# Substitutions in a nanobody designed against a NifU N-terminal domain

The surface this nanobody covers is formed by helices and short adjoining loops of the NIF system FeS cluster assembly NifU N-terminal domain-containing protein from the Patescibacteria group. It combines acidic, basic and nonpolar side chains with exposed backbone. All structures here are models, and every effect on binding is computed from them rather than measured.

Target sequence: MRGFYGEVILDHYRFPRNRGKIARADFHAEEENDFCGDMVEVSGIVKKGKIKEIKFRGKGCVISQAAASLLTCYAAKKSAAQIKKMGAEDMQKLLGINLSLTRLKCAELSLVTLKKALALKK

Starting nanobody (VHH, 124 residues): QVKLEESGGGLVQAGGSLRLSCAASERTLSKYNMAWFRQAPGAEREFVAVIRKIADIPYYADSVKGRFTISRDNAKVTVYLQMNNLKREDTAVYFCAVSSSYNGIRSESKYTYWGQGTQVTVSS

Computed backbone of the complex, before any changes:
Amino acid sequence: MRGFYGEVILDHYRFPRNRGKIARADFHAEEENDFCGDMVEVSGIVKKGKIKEIKFRGKGCVISQAAASLLTCYAAKKSAAQIKKMGAEDMQKLLGINLSLTRLKCAELSLVTLKKALALKK
Amino acid sequence: QVKLEESGGGLVQAGGSLRLSCAASERTLSKYNMAWFRQAPGAEREFVAVIRKIADIPYYADSVKGRFTISRDNAKVTVYLQMNNLKREDTAVYFCAVSSSYNGIRSESKYTYWGQGTQVTVSS
């Protein structure tokens, strides 16, 4: 599987990890990216200052959905401060490819959503 | 420079289980993807499983999905391959290897340091 997106991206698109929604979550948000037509919803539980459980739902392009899957894997056991430090370069490392400026919006949608969710946490 | 030492290989009956271990030098584990490859007699070395450096995400060859589990010790110096429901086709020398790449994690050519291998033999 050596297509345009690479093996990691296609794996996470076809077999997303942490897909779902957490009822009574400690943090929750959703965002839409008008450029890609993508939407990502993130929900999760925080314990002892770190993300204990996190899930996502969404629709959209291969990049945005694979990125959400990868991000939820990465974010487990991270603090809000650690997530706040992340940017586009981190999302490209998770995806394992460099992206055009246009595709970067797709790659970052889940991260923007997670940052929003953690900033709104009660 | 990373030193890798595999252990846990041996002879096991079909349907049985083995747990392979790969110990690495302390200064390097968090910076590497750690993978298992295997080579059966007369065959090319093939990918088995990897745990990625960036997010500890495991990936598996289709032939071992659901039967093998790769994991990394929280102390960060050892990677394990739990092999359940072993089949004759799993007979091979198993190698531990590390890569610093963010892509091509199944590609043998991306792996810079290799162990000497441990033999796994599955009998009927």

Numbering runs sequentially along each chain, without an antibody scheme. The binder approaches through CDR2 and CDR3, and all substitutions are in the binder. Each variant is compared with the parent sequence, meaning the best design up to that point.

## 1. Position 55

The variant has serine in place of Ala55, a CDR2 residue that rests against target Tyr74. The substitution is predicted to render the binder far less potent at binding the target, and it is dropped. No reliable pose emerges. Serine adds only a hydroxyl, so the site may be short of room or of a hydrogen-bonding partner.

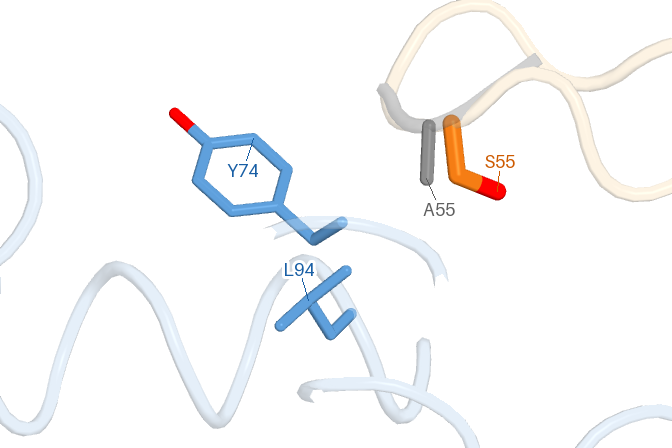
Serine (orange) in place of Ala55 (gray), laid onto the parent pose beside target Tyr74 and Leu94 (blue). Only one of the repeated predictions is pictured each time, with dashes for its possible hydrogen bonds; the text follows the consensus of the predictions, so the two can differ.

## 2. Positions 57 and 102

Phenylalanine in place of Ile57 is paired with tryptophan in place of Tyr102. In CDR2, Ile57 contacts target His12 and Cys73; in CDR3, Tyr102 contacts target Lys93. What the pair does to predicted binding is weaken it greatly, and the parent stands. The complex cannot be modelled with confidence. Both side chains grow, and either could crowd the interface.

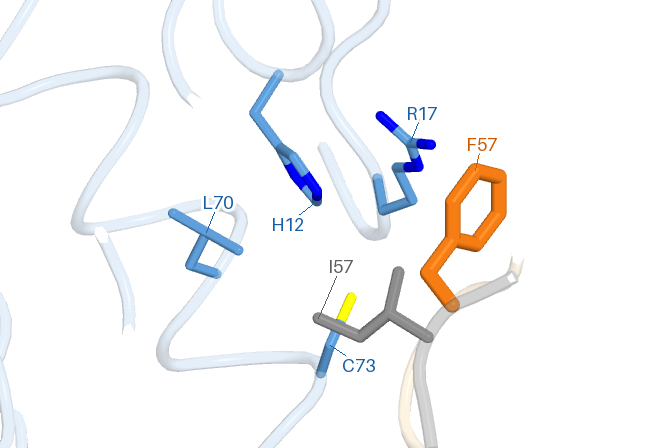
Phenylalanine in place of Ile57, laid onto the parent pose near target His12, Leu70 and Cys73.

## 3. Position 54

Tyrosine in place of Ile54 alters a CDR2 residue lying against target Tyr74, Lys93 and Leu94. The model output is severely impaired binding, and isoleucine stays. The variant has no dependable pose, plausibly because a long, rigid ring cannot fit where a compact aliphatic group sits.

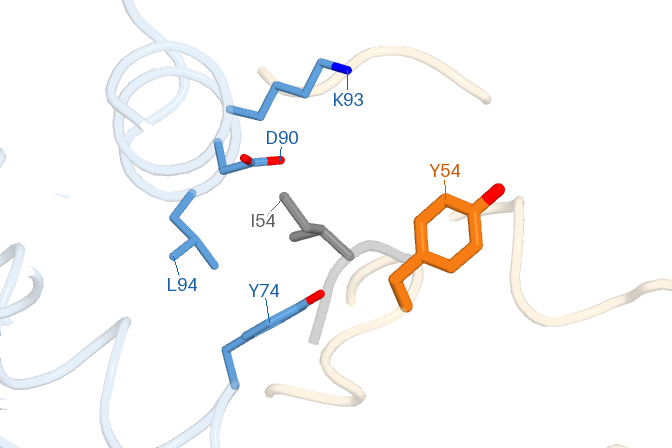
Tyrosine in place of Ile54, laid onto the parent pose near target Tyr74, Lys93 and Leu94.

## 4. Positions 105 and 106

CDR3 receives valine in place of Ile105 and tyrosine in place of Arg106. Ile105 contacts target Val8 and hydrogen-bonds through its backbone to target Glu7, which Arg106 also touches. The pair is predicted to render the binder neither more nor less potent, and it is not adopted. Val105 only grazes Val8 and lacks the hydrogen bond, while Tyr106 still lies against Glu7. A large neutral side chain therefore seems tolerable at 106, although opposing effects could be cancelling.

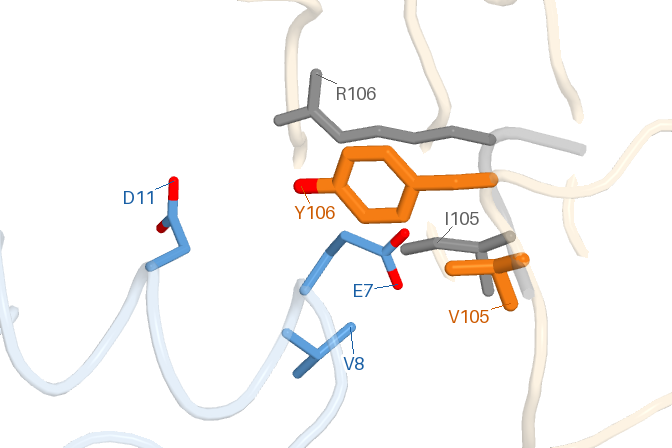
Valine in place of Ile105 and tyrosine in place of Arg106, with target Glu7, Val8 and Asp11.

## 5. Position 55

Glycine in place of Ala55 removes the methyl group that meets target Tyr74. What this does to computed binding is strengthen it, and the variant becomes the parent sequence. Gly55 merely brushes target Cys73 and Tyr74, and binder Ile57 loses contact with target His12. The contacts alone do not explain the gain. Taken with the serine result, it suggests a cramped site, or a turn that benefits from glycine's backbone freedom.

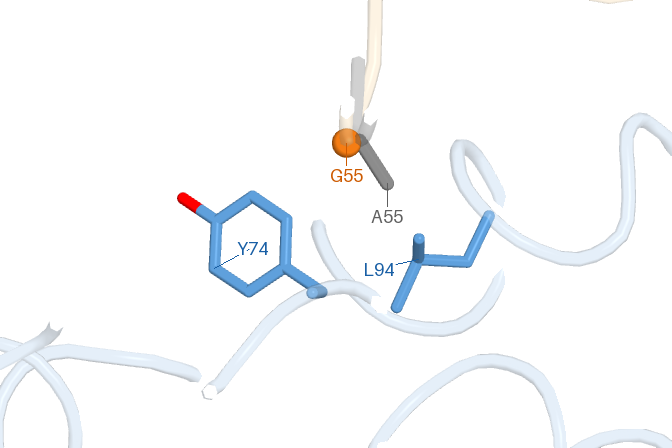
Glycine in place of Ala55, with target Tyr74 and Leu94.

## 6. Positions 52 and 103

This variant carries threonine in place of Arg52 and serine in place of Asn103. Arg52, in CDR2, lies on target Val8 and hydrogen-bonds to the backbone of target Lys93 and Leu94; Asn103, in CDR3, contacts target Gly96. The model returns sharply impaired binding, and neither substitution is kept. No credible pose is found. Threonine is probably too short to reach the backbone that arginine engages, but serine may share the blame.

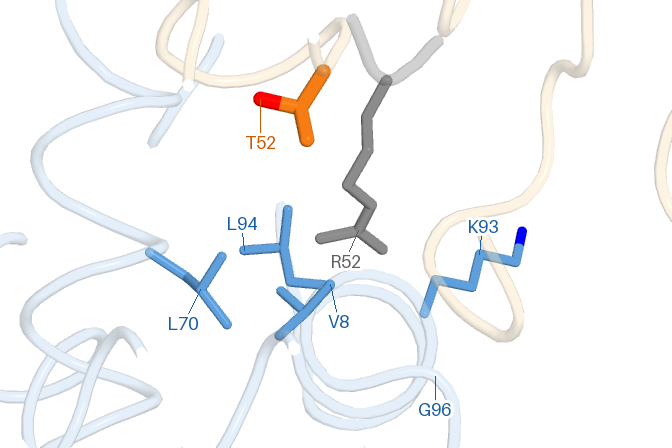
Threonine in place of Arg52, with target Val8, Lys93 and Leu94.

## 7. Position 106

Glycine in place of Arg106 removes a side chain that, in the current parent, lies against target Glu7 and forms a salt bridge with target Asp11. The residue's backbone also hydrogen-bonds to Glu7. The substitution renders the binder less potent in the prediction, so arginine remains.

Gly106 makes no stable contact, and CDR2 shifts as well. Binder Arg52 leaves target Val8, binder Tyr59 trades its packing and hydrogen bond with target His12 for contact with Glu7, and binder Ile57 reaches target Leu70. Since tyrosine is tolerated in variant 4, lost bulk against the helix may matter more than lost charge.

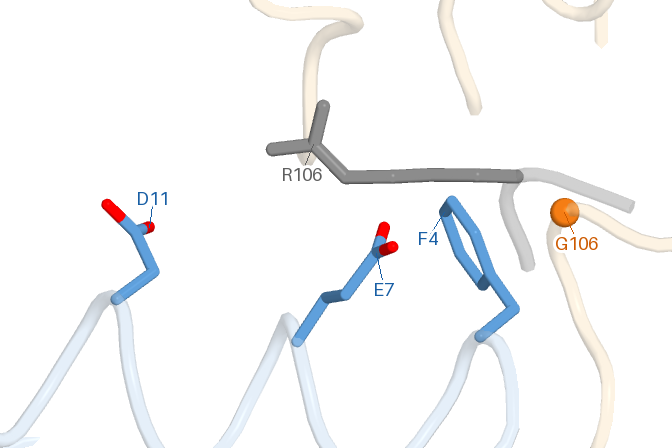
Glycine in place of Arg106, with target Phe4, Glu7 and Asp11.

## 8. Position 102

Asparagine in place of Tyr102 exchanges the ring that contacts target Lys93 for a short amide. Its computed effect is to weaken binding, and the parent is unchanged. Asn102 only skims target Lys93 and Gly96, and neighbouring binder Asn103 loses Gly96. Position 102 may thus help to seat this part of CDR3.

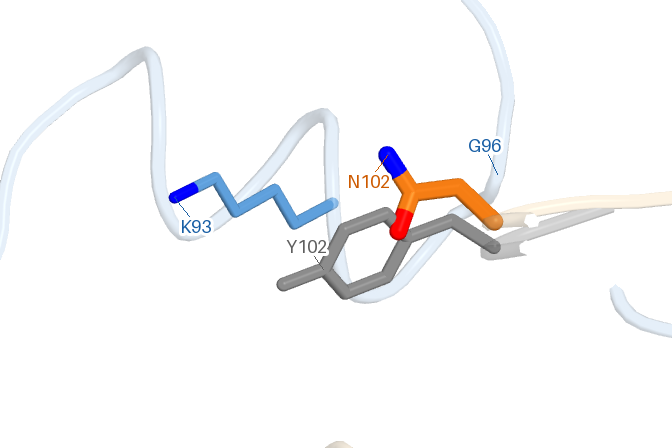
Asparagine in place of Tyr102, with target Lys93 and Gly96.

## 9. Positions 54 and 59

CDR2 takes leucine in place of Ile54 and phenylalanine in place of Tyr59. Ile54 touches target Tyr74, Lys93 and Leu94, while Tyr59 lies across target Val8, Asp11 and His12 and hydrogen-bonds to the histidine. Model output shows greatly impaired binding, and both are discarded.

Leu54 keeps Lys93 and Leu94 but loses Tyr74. Phe59 contacts target Glu7 and Asp11, having left Val8 and His12, and binder Ile57 gains target Leu70. The missing hydroxyl is a likely cause, though leucine's different branching could contribute.

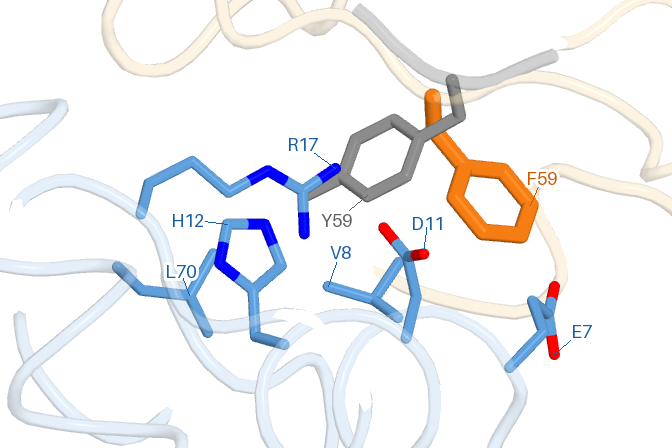
Phenylalanine in place of Tyr59, with target Glu7, Val8, Asp11 and His12.

## 10. Positions 57 and 107

Aspartate in place of Ile57 accompanies alanine in place of Ser107. Ile57 contacts target Cys73, whereas Ser107, in CDR3, has no lasting contact. The pair is predicted to make the binder much less potent and is set aside. The pose is uncertain. Burying a carboxylate beside a largely nonpolar cysteine would be costly, which makes aspartate the likelier cause.

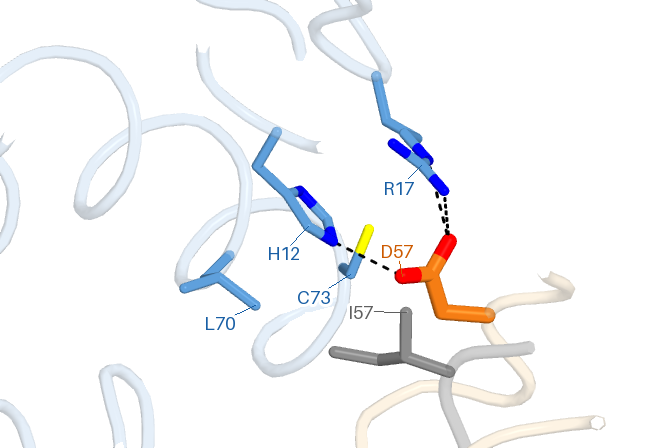
Aspartate in place of Ile57, with target His12, Leu70 and Cys73.

## 11. Positions 55 and 103

The substitutions are leucine in place of Gly55, which brushes target Cys73 and Tyr74, and glycine in place of Asn103, which contacts target Gly96. What they do to modelled binding is weaken it drastically, and the parent is retained. No trustworthy pose results. Crowding by leucine would agree with the other variants at 55, but glycine could also loosen CDR3.

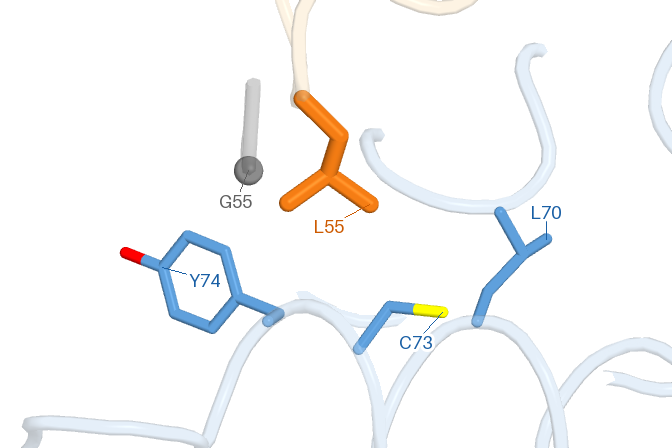
Leucine in place of Gly55, with target Leu70, Cys73 and Tyr74.

## 12. Positions 102 and 104

CDR3 carries proline in place of Tyr102, which contacts target Lys93, and tyrosine in place of Gly104, which only grazes target Glu7. The model output is improved binding, and both substitutions enter the parent sequence.

Pro102 sits against target Gly96 instead of Lys93, and Tyr104 covers target Gly6 and Glu7. Between them, binder Asn103 gains backbone-to-backbone hydrogen bonds with target Glu7 and Val8. Near the start of a helix, backbone amides often lack partners, and a proline-stiffened loop may be well placed to supply them. The ring at 104 adds surface too, so credit cannot be divided.

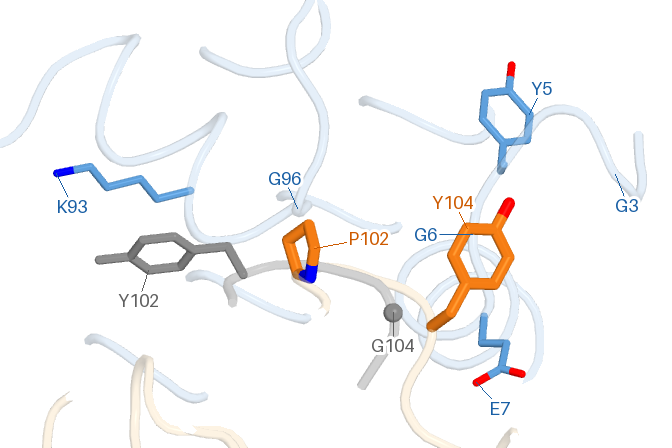
Proline in place of Tyr102 and tyrosine in place of Gly104, with target Gly6, Glu7, Lys93 and Gly96.

## 13. Positions 102 and 107

Leucine in place of Pro102 is combined with aspartate in place of Ser107. Pro102 contacts target Gly96, and Ser107 now lightly touches target Glu7. The pair is expected to render the binder less potent, and the parent stands. Leu102 still meets Gly96, while Asp107 skims target Arg2 and Glu7. With contacts so similar, the loss may reflect a more flexible loop or repulsion between Asp107 and Glu7.

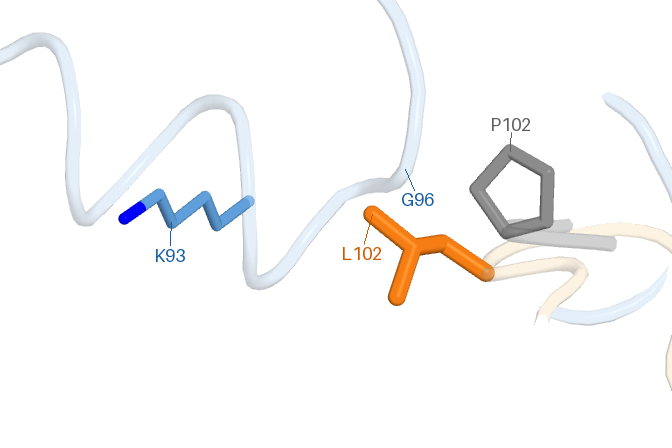
Leucine in place of Pro102, with target Lys93 and Gly96.

## 14. Positions 52 and 59

The variant has tyrosine in place of Arg52 and tryptophan in place of Tyr59. Arg52 spans target Val8 and the backbone of target Lys93 and Leu94; Tyr59 contacts target Asp11 and hydrogen-bonds to target His12. The predicted effect is to weaken binding greatly, and neither is kept. The model settles on no reliable pose. Both new rings can donate hydrogen bonds, but probably not with the original geometry.

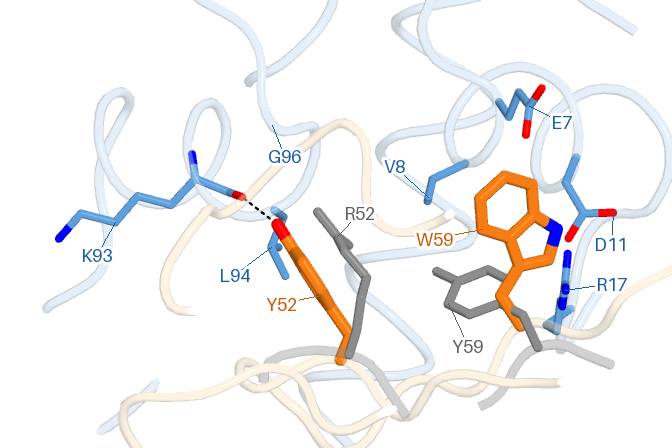
Tyrosine in place of Arg52 and tryptophan in place of Tyr59, with target Val8, Asp11, Lys93 and Leu94.

## 15. Positions 52 and 104

Tryptophan in place of Arg52 comes with aspartate in place of Tyr104. Arg52 contacts target Val8 and bonds to the Lys93 and Leu94 backbone, while Tyr104 covers target Gly6 and Glu7. The model reports heavily impaired binding, so the parent is unchanged. The binder cannot be placed confidently. Tryptophan lacks arginine's slender reach and aspartate brings negative charge near Glu7; either might suffice.

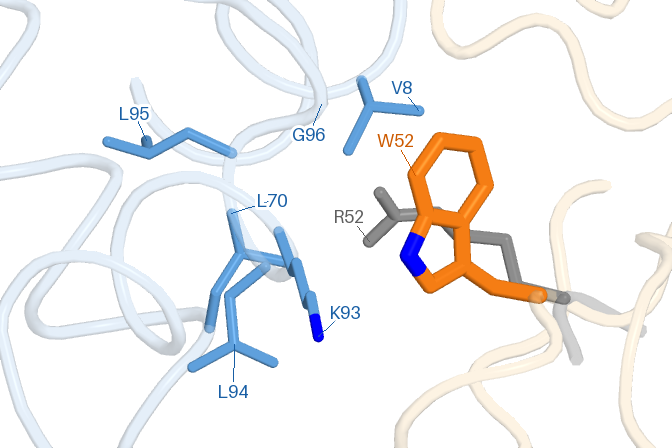
Tryptophan in place of Arg52, with target Val8, Lys93, Leu94 and Gly96.

## 16. Positions 54 and 57

CDR2 receives tryptophan in place of Ile54, which contacts target Tyr74, Lys93 and Leu94, and valine in place of Ile57, which contacts target Cys73. The pair renders the binder far less potent in the model and is dropped. No convincing pose is obtained. Excess bulk at 54 would match the tyrosine result, leaving valine's effect unresolved.

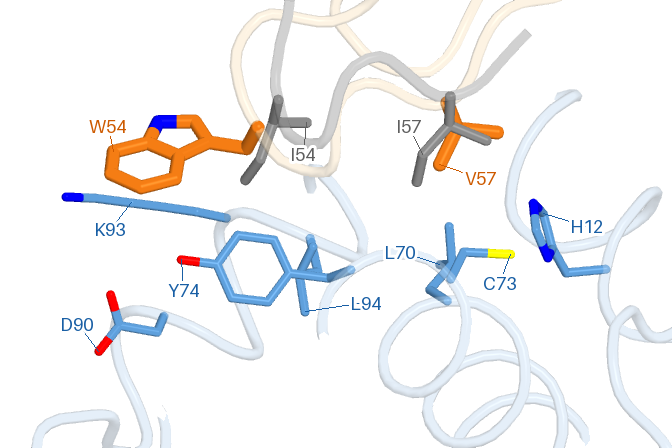
Tryptophan in place of Ile54 and valine in place of Ile57, with target Cys73, Tyr74, Lys93 and Leu94.

## 17. Positions 54 and 107

Valine in place of Ile54 is paired with proline in place of Ser107. Ile54 contacts target Tyr74, Lys93 and Leu94, and Ser107 grazes target Glu7. What the pair does to predicted binding is strengthen it, and both are carried forward.

Val54 keeps Lys93 and Leu94 while releasing Tyr74. Pro107 still only grazes Glu7, but binder Arg106 gains a salt bridge to that glutamate. Proline may orient the arginine, and valine may ease a tight fit while preserving isoleucine's beta branch. Neither is tested alone.

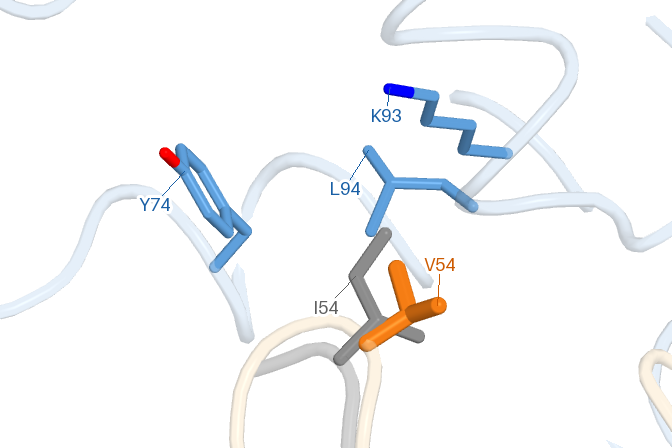
Valine in place of Ile54, with target Tyr74, Lys93 and Leu94.

## Resulting design

Variant 17 is the best overall, with a confidently modelled interface and far stronger predicted binding than the starting nanobody. It carries Val54, Gly55, Pro102, Tyr104 and Pro107.

Final sequence: QVKLEESGGGLVQAGGSLRLSCAASERTLSKYNMAWFRQAPGAEREFVAVIRKVGDIPYYADSVKGRFTISRDNAKVTVYLQMNNLKREDTAVYFCAVSSSPNYIRPESKYTYWGQGTQVTVSS

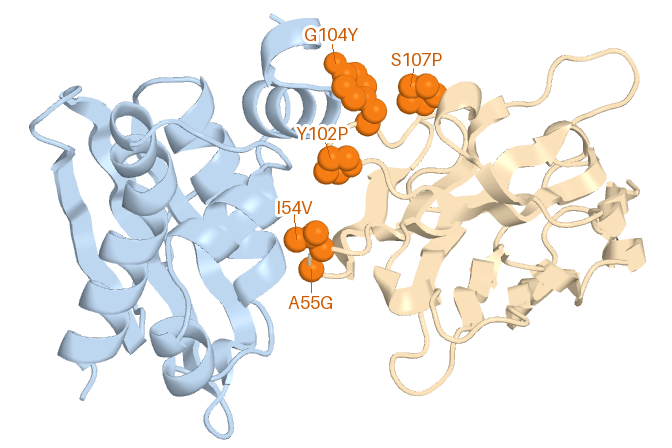
The whole final complex, with the target pale blue, the binder pale orange and side chains that differ from the start as orange spheres.

## What the predictions favor

In CDR2, the predictions favor a close fit with little added bulk. Binder Arg52 reaches the backbone of target Lys93 and Leu94, Ile57 meets target Cys73, and Tyr59 hydrogen-bonds to target His12. Every variant replacing one of these fares much worse, though always with a second substitution present. Position 54 appears to suit a compact, beta-branched side chain, and position 55 glycine.

In CDR3, they favor a firm loop along target Gly6 to Asp11. Prolines at binder positions 102 and 107 flank a segment in which Asn103, Ile105 and Arg106 make backbone hydrogen bonds to the target. An aromatic ring at 104 covers target Gly6 and Glu7, and a large side chain at 106 lies against Glu7, with arginine also pairing with Glu7 and Asp11.

The predictions argue against aromatic bulk at 54, serine or larger side chains at 55, asparagine at 102 and glycine at 106. Less certainly, since the evidence comes from paired substitutions, they also argue against aspartate at 57 beside target Cys73, or at 104 and 107 beside target Glu7.